Side-chain replacements in a minibinder against a histidine triad nucleotide-binding protein

The target was a histidine triad nucleotide-binding protein from Bacillota.

Target sequence: MENCLFCKFVSGEIPVNKVFENDDFIVIRDIAPEAKNHFLVIPKKHYKFLAEMTDDDAAILARIFKKIPELKDELELENGYRIVINQGDDACQTIPHLHIHVLSGEKMGWDPSGNKAK

Starting binder sequence: SKVRHYRAAFASDLNPEERYLLRWAVSQMEIVAEENVEENEEIEEIYYEFIEGGLAEIGVKKNKKGEYVFSKSQLDALVELYKEFLKRVEEANQ

Predicted starting complex, target first:
Amino acid sequence: MENCLFCKFVSGEIPVNKVFENDDFIVIRDIAPEAKNHFLVIPKKHYKFLAEMTDDDAAILARIFKKIPELKDELELENGYRIVINQGDDACQTIPHLHIHVLSGEKMGWDPSGNKAK
Amino acid sequence: SKVRHYRAAFASDLNPEERYLLRWAVSQMEIVAEENVEENEEIEEIYYEFIEGGLAEIGVKKNKKGEYVFSKSQLDALVELYKEFLKRVEEANQ
Repeated sequence: MENCLFCKFVSGEIPVNKVFENDDFIVIRDIAPEAKNHFLVIPKKHYKFLAEMTDDDAAILARIFKKIPELKDELELENGYRIVINQGDDACQTIPHLHIHVLSGEKMGWDPSGNKAK
Repeated sequence: SKVRHYRAAFASDLNPEERYLLRWAVSQMEIVAEENVEENEEIEEIYYEFIEGGLAEIGVKKNKKGEYVFSKSQLDALVELYKEFLKRVEEANQ
């Protein structure tokens, strides 16, 4: 909790520009974008893995997924977007706080292998 | 871009989360400067003051390739430098 970077973003201990915020989550831009737009949707409650979620946590996630399309203009989603949730080391989950990547704003290739990223 | 992009390297004692924080803090100063310099040219001077002066003050040095080398010992100081940069930008825009 105390040492989690994303918890520090949520609490304001480390200032960050928030594209959107409500009671459940914040949205920020990723510093190393993988597409023209690369957003991180970060639940305010700290948990690392989907497997840790209670039923109440799952309800928060459902509200997040419902809200993302409503942010069409803020996140430039009109021509399509990709949602990615990395779970564990093999999937490159580097920050131990659940977060949802939203990629948008350009044509994106389909390449789920990850081993030959270009 | 009106703001000169700097190059960064990371010492081997950093874990991935620490690298993300360092990269995040430094990149954010660059992004904030780029977003503000067209409306307030003072921001460019503030940015270079923090990159060239501020990083040196917290012990960040360049390697032979001209890259600023960040290490674990500088994490807290860099976060504080970033916060001070944001405060200076806010004050300059008032």

Every structure and every effect on binding described here was predicted by computation, and none was measured in an experiment.

1. With the starting design as the baseline, the first trial made three replacements in the binder: W to I at position 24, Q to L at position 28 and Y to M at position 82. Computed binding went down sharply. In the baseline, W24 on the binder's first helix lay against target F9, I14, V16 and I31, while Q28 only grazed target I31. Y82, on the third helix, rested on target P15 and hydrogen-bonded to its backbone. The variant could not be placed reliably on the target, so its contacts were unknown. Removing two aromatic side chains together probably cost much of the hydrophobic fit. The baseline was kept.

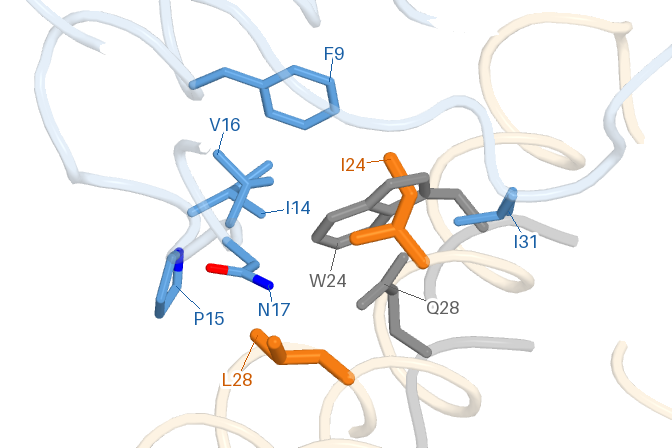
W to I at position 24 and Q to L at position 28, with old side chains in gray, new ones in orange, and target F9, I14, P15, V16, N17 and I31 in blue. In every panel, a dashed line is a polar contact in that particular model; a bond that most other predictions lack is treated as absent in the text.

2. The replacements L to M at position 21 and K to H at position 83 brought computed binding down, and neither was retained. Binder L21 had touched target L5, and binder K83 had lain along target P15 while hydrogen-bonding to the backbone of target E13. No dependable bound arrangement emerged for the variant. Histidine may have lacked the reach of lysine, or the more flexible methionine may have fitted less well, but the trial did not separate the two.

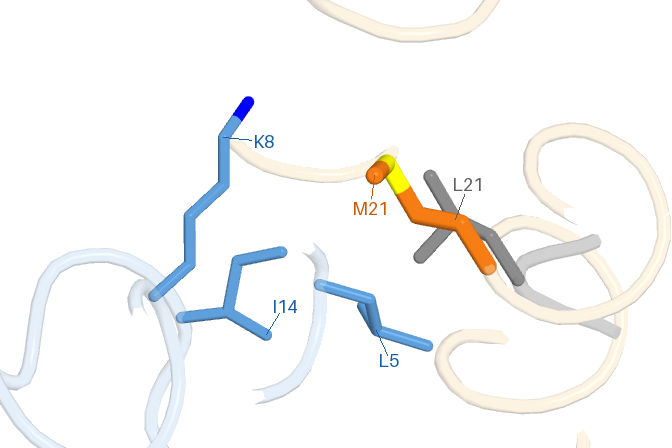
L to M at position 21, shown with target L5, K8 and I14.

3. This trial combined P to L at position 16 with Y to K at position 20. Computed binding went far down, leaving the baseline as it was. Binder P16 had only brushed target T94, whereas the ring of Y20 had sat against target L5, I31 and I95. The new complex was too uncertain to interpret. A charged lysine would plausibly be a poor substitute among those aliphatic side chains, although position 16 could also have contributed.

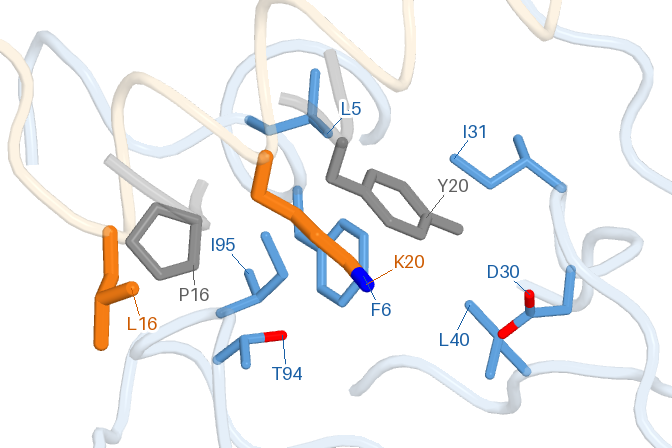
Y to K at position 20 and P to L at position 16, with target residues including L5, I31, T94 and I95.

4. When E to F at position 17 was paired with R to V at position 23, computed binding went down, and the pair was dropped. Binder E17 had hydrogen-bonded to the backbone of target L5 and leaned on target I95 and P96. Binder R23 had contacted target I31. The variant's position on the target was unresolved, but a phenylalanine side chain cannot supply that hydrogen bond, and valine has much less reach than arginine. Either could have accounted for the loss.

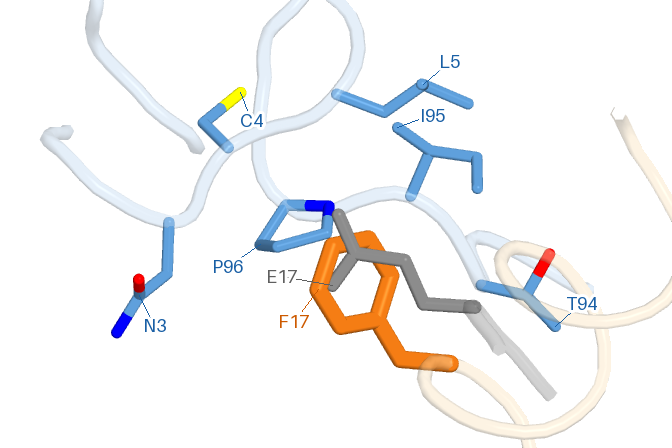
E to F at position 17, with target residues including C4, L5, I95 and P96.

5. Next came P to E at position 16 together with E to L at position 17. Computed binding went down, and the baseline stood. Again there was no trustworthy model of the new contacts. Like phenylalanine, leucine had no polar group to take over the hydrogen bond from binder E17 to target L5. This suggested that hydrophobic bulk was not enough at position 17, though neither trial changed it alone.

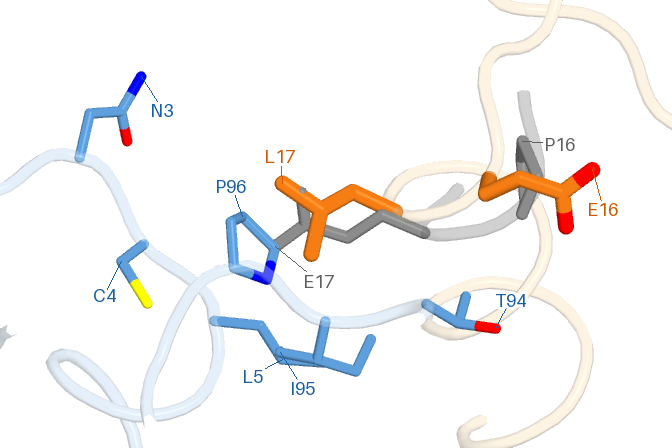
E to L at position 17 and P to E at position 16, with target residues including L5, T94, I95 and P96.

6. A single replacement, W to F at position 24, sent computed binding up. The phenylalanine kept the contacts with target F9, V16 and I31 but no longer reached target I14, and binder S27 lost its contact with target I31. The gain therefore did not come from touching more of the target. The smaller, wholly nonpolar ring may have settled more comfortably into this hydrophobic patch. The F24 variant became the baseline.

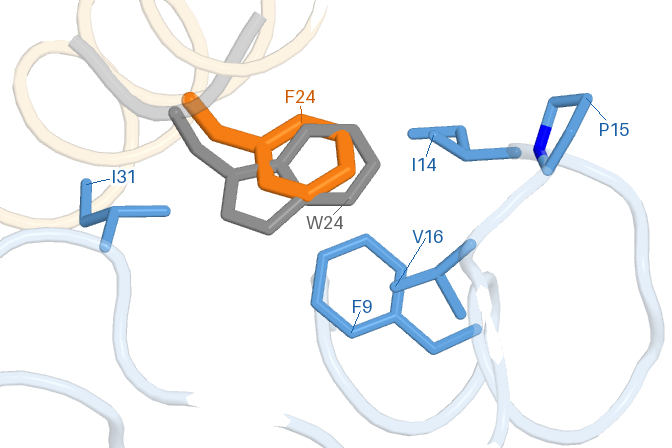
W to F at position 24, shown with target F9, I14, P15, V16 and I31.

7. The replacements F to W at position 24 and Y to I at position 82 took computed binding down steeply, so F24 and Y82 stayed. The variant had no reliably predicted binding mode. Restoring tryptophan reversed the previous trial's gain, and isoleucine removed both the ring that had covered target P15 and the hydroxyl able to bond to its backbone. Both probably played a part.

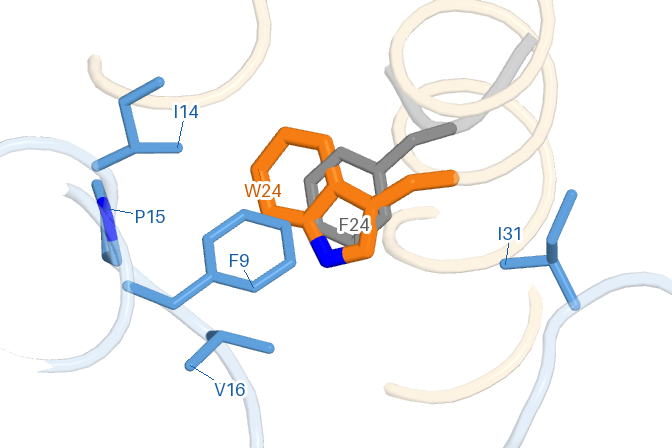
F to W at position 24, shown with target F9, I14, P15, V16 and I31.

8. With S to K at position 27 and Q to R at position 28, computed binding went up. Neither old side chain had held a steady contact in the baseline, but both new ones reached target I31. Binder P16 also settled against target T94. Lysine and arginine carry their charges on long hydrocarbon stems, which may have helped cover the isoleucine while leaving the tips in water. Their separate contributions were unknown, and both were carried forward.

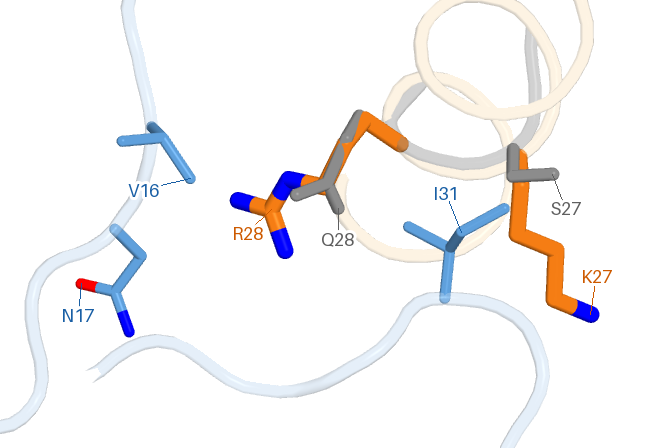
S to K at position 27 and Q to R at position 28, shown with target V16, N17 and I31.

9. The replacement Y to L at position 20 was made alone, and computed binding went down. Leucine still met target L5 and I95 but fell short of target I31, and the contact between binder P16 and target T94 also disappeared. Being hydrophobic was apparently insufficient here, since the longer tyrosine spanned a surface that leucine covered only in part. The baseline kept Y20.

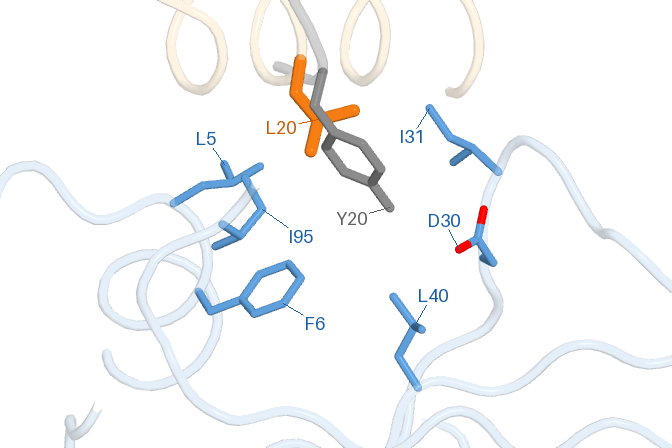
Y to L at position 20, shown with target L5, F6, D30, I31, L40 and I95.

10. After Y to L at position 82, computed binding went down. The tyrosine had pressed against target P15 and hydrogen-bonded to its backbone, whereas leucine did neither and merely skimmed target I14. Aromatic rings often stack well on proline, and a tyrosine hydroxyl can bond to an exposed loop carbonyl. Losing this combination was the likely cause, and Y82 remained in the baseline.

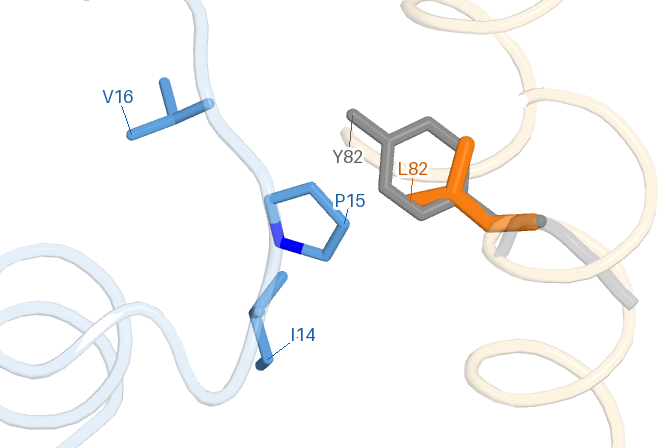
Y to L at position 82, shown with target I14, P15 and V16.

11. This trial joined P to G at position 16 with Y to F at position 68. Computed binding went up, and both replacements entered the baseline. Proline had rested on target T94, which glycine only grazed. Position 68, on the binder's second strand, had no lasting contact with the target before or after. The contacts did not explain the gain.

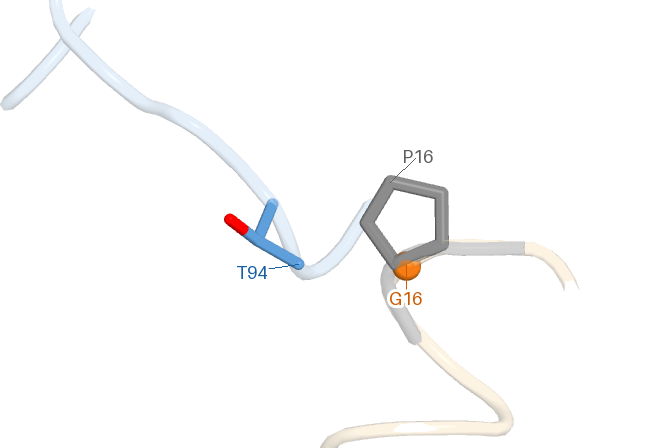
P to G at position 16, shown with target T94.

12. The pair R to K at position 28 and K to L at position 83 drove computed binding far down and was discarded. In this baseline binder R28 only brushed target N17, and K28 made similarly faint contact with target N17 and I31. L83 still lay on target P15 but lost the hydrogen bond to the backbone of target E13. Binder Y82 also lost its hydrogen bond to target P15, and binder L21 and V79 came away from target I14. The lysine at position 83 may have helped hold the binder against this whole loop, although its effect was not isolated.

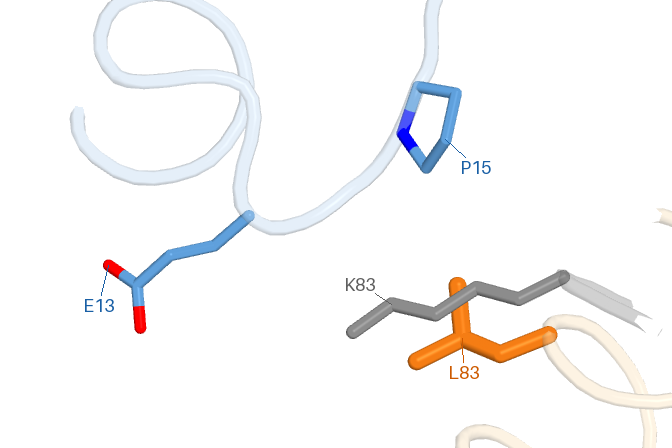
K to L at position 83, shown with target E13 and P15.

13. Three replacements were made in the binder's first helix: L to A at position 22, R to A at position 28 and I to E at position 31. Computed binding went up, and the baseline took on all three. Binder positions 22 and 31 had no steady contact with the target in either form. Alanine at position 28 gave up the faint touch on target N17, and binder L21 lost contact with target I14. These changes offered no clear reason for the gain, but they suggested that a long side chain at position 28 was dispensable in this setting.

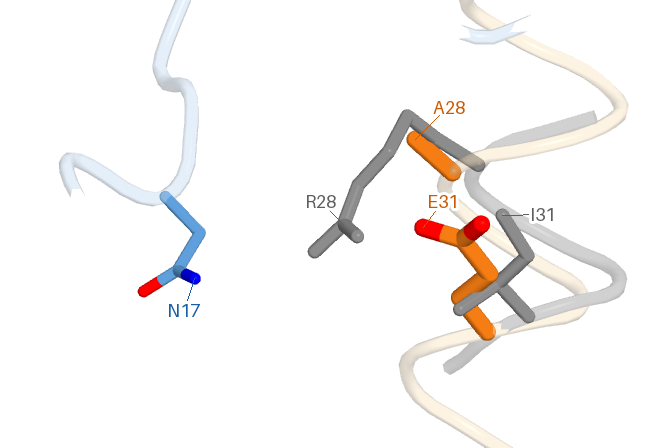
R to A at position 28 and I to E at position 31 of the binder, shown with target N17.

14. Combining Y to H at position 20 with K to L at position 27 moved computed binding down. Histidine contacted target L5 and I95 but missed target I31, and binder L21 parted from target L5. Leucine at position 27 still touched target I31, as lysine had. The resemblance to trial 9 pointed to the smaller side chain at position 20, without excluding a cost at position 27. The baseline was unchanged.

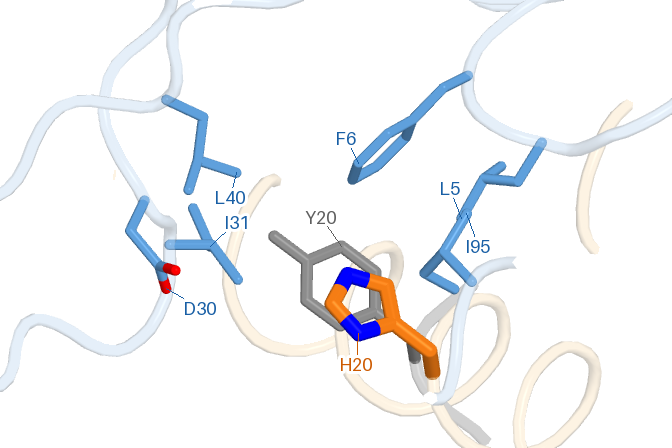
Y to H at position 20, shown with target L5, F6, D30, I31, L40 and I95.

15. On its own, F to L at position 24 sent computed binding down by a large margin. Leucine touched target F9, V16 and I31 just as phenylalanine had, and binder Y20 even gained contacts with target F6 and F9. The identity of the neighbours thus did not account for the loss. A flat aromatic ring may have filled the patch more closely or interacted better with target F9 than a branched side chain could. F24 was retained.

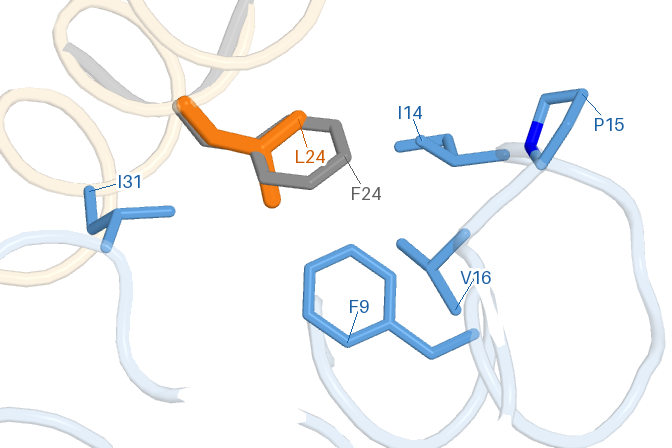
F to L at position 24, shown with target F9, I14, P15, V16 and I31.

16. With Y to R at position 20 and K to Q at position 27, computed binding went down. Arginine stayed against target L5 and I95 and formed a salt bridge with target D30, but lost target I31. Glutamine kept the contact of position 27 with target I31 and added a hydrogen bond to its backbone, while binder E17 gained a contact with target C4. Polar groups must shed water to pair up, so the new bonds may have returned too little to offset the loss of the tyrosine ring. Neither replacement was adopted.

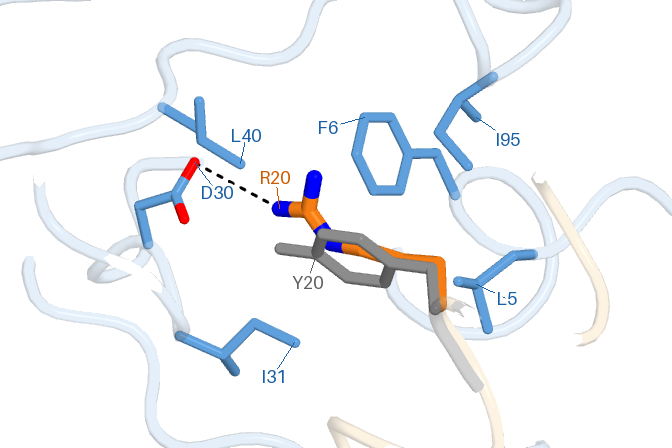
Y to R at position 20, shown with target L5, F6, D30, I31, L40 and I95.

The best design overall was the baseline established in trial 13. It differed from the start in carrying G16, A22, F24, K27, A28, E31 and F68. Its computed binding was far above that of the starting design, and its interface was predicted with confidence.

Final binder sequence: SKVRHYRAAFASDLNGEERYLARFAVKAMEEVAEENVEENEEIEEIYYEFIEGGLAEIGVKKNKKGEFVFSKSQLDALVELYKEFLKRVEEANQ

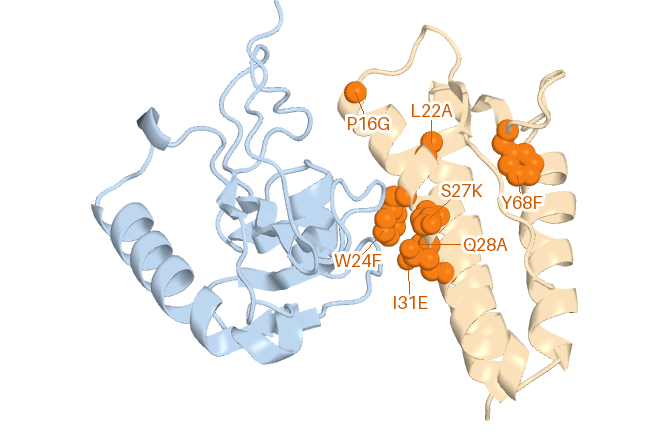
The whole final complex, with the target in pale blue, the binder in pale orange and the side chains that differ from the start as orange spheres.

The predictions favored a binder whose first helix covered the hydrophobic surface formed by target L5, F9, V16, I31 and I95. At binder position 24, phenylalanine did better than tryptophan and far better than leucine. At position 20, the preference was for tyrosine, which spanned target L5, I31 and I95. Around these rings, binder E17 supplied a hydrogen bond to the backbone of target L5, L21 gave that residue a nonpolar partner, and the long side chains of R23 and K27 lay against target I31.

On the third helix, the predictions favored side chains that could both lie against the target loop from E13 to P15 and hydrogen-bond to its backbone. Binder Y82 and K83 filled that role, supported by V79 on target I14 and L86 on target P15. The evidence was firmest for positions 20, 24 and 82, which were each changed alone, while the preferences at 17, 21, 23, 27 and 83 rested on combined replacements. The predictions argued against exchanging the interface's aromatic rings for aliphatic side chains, putting purely hydrophobic residues at positions 17 or 83, and giving up the ring at position 20 for a salt bridge.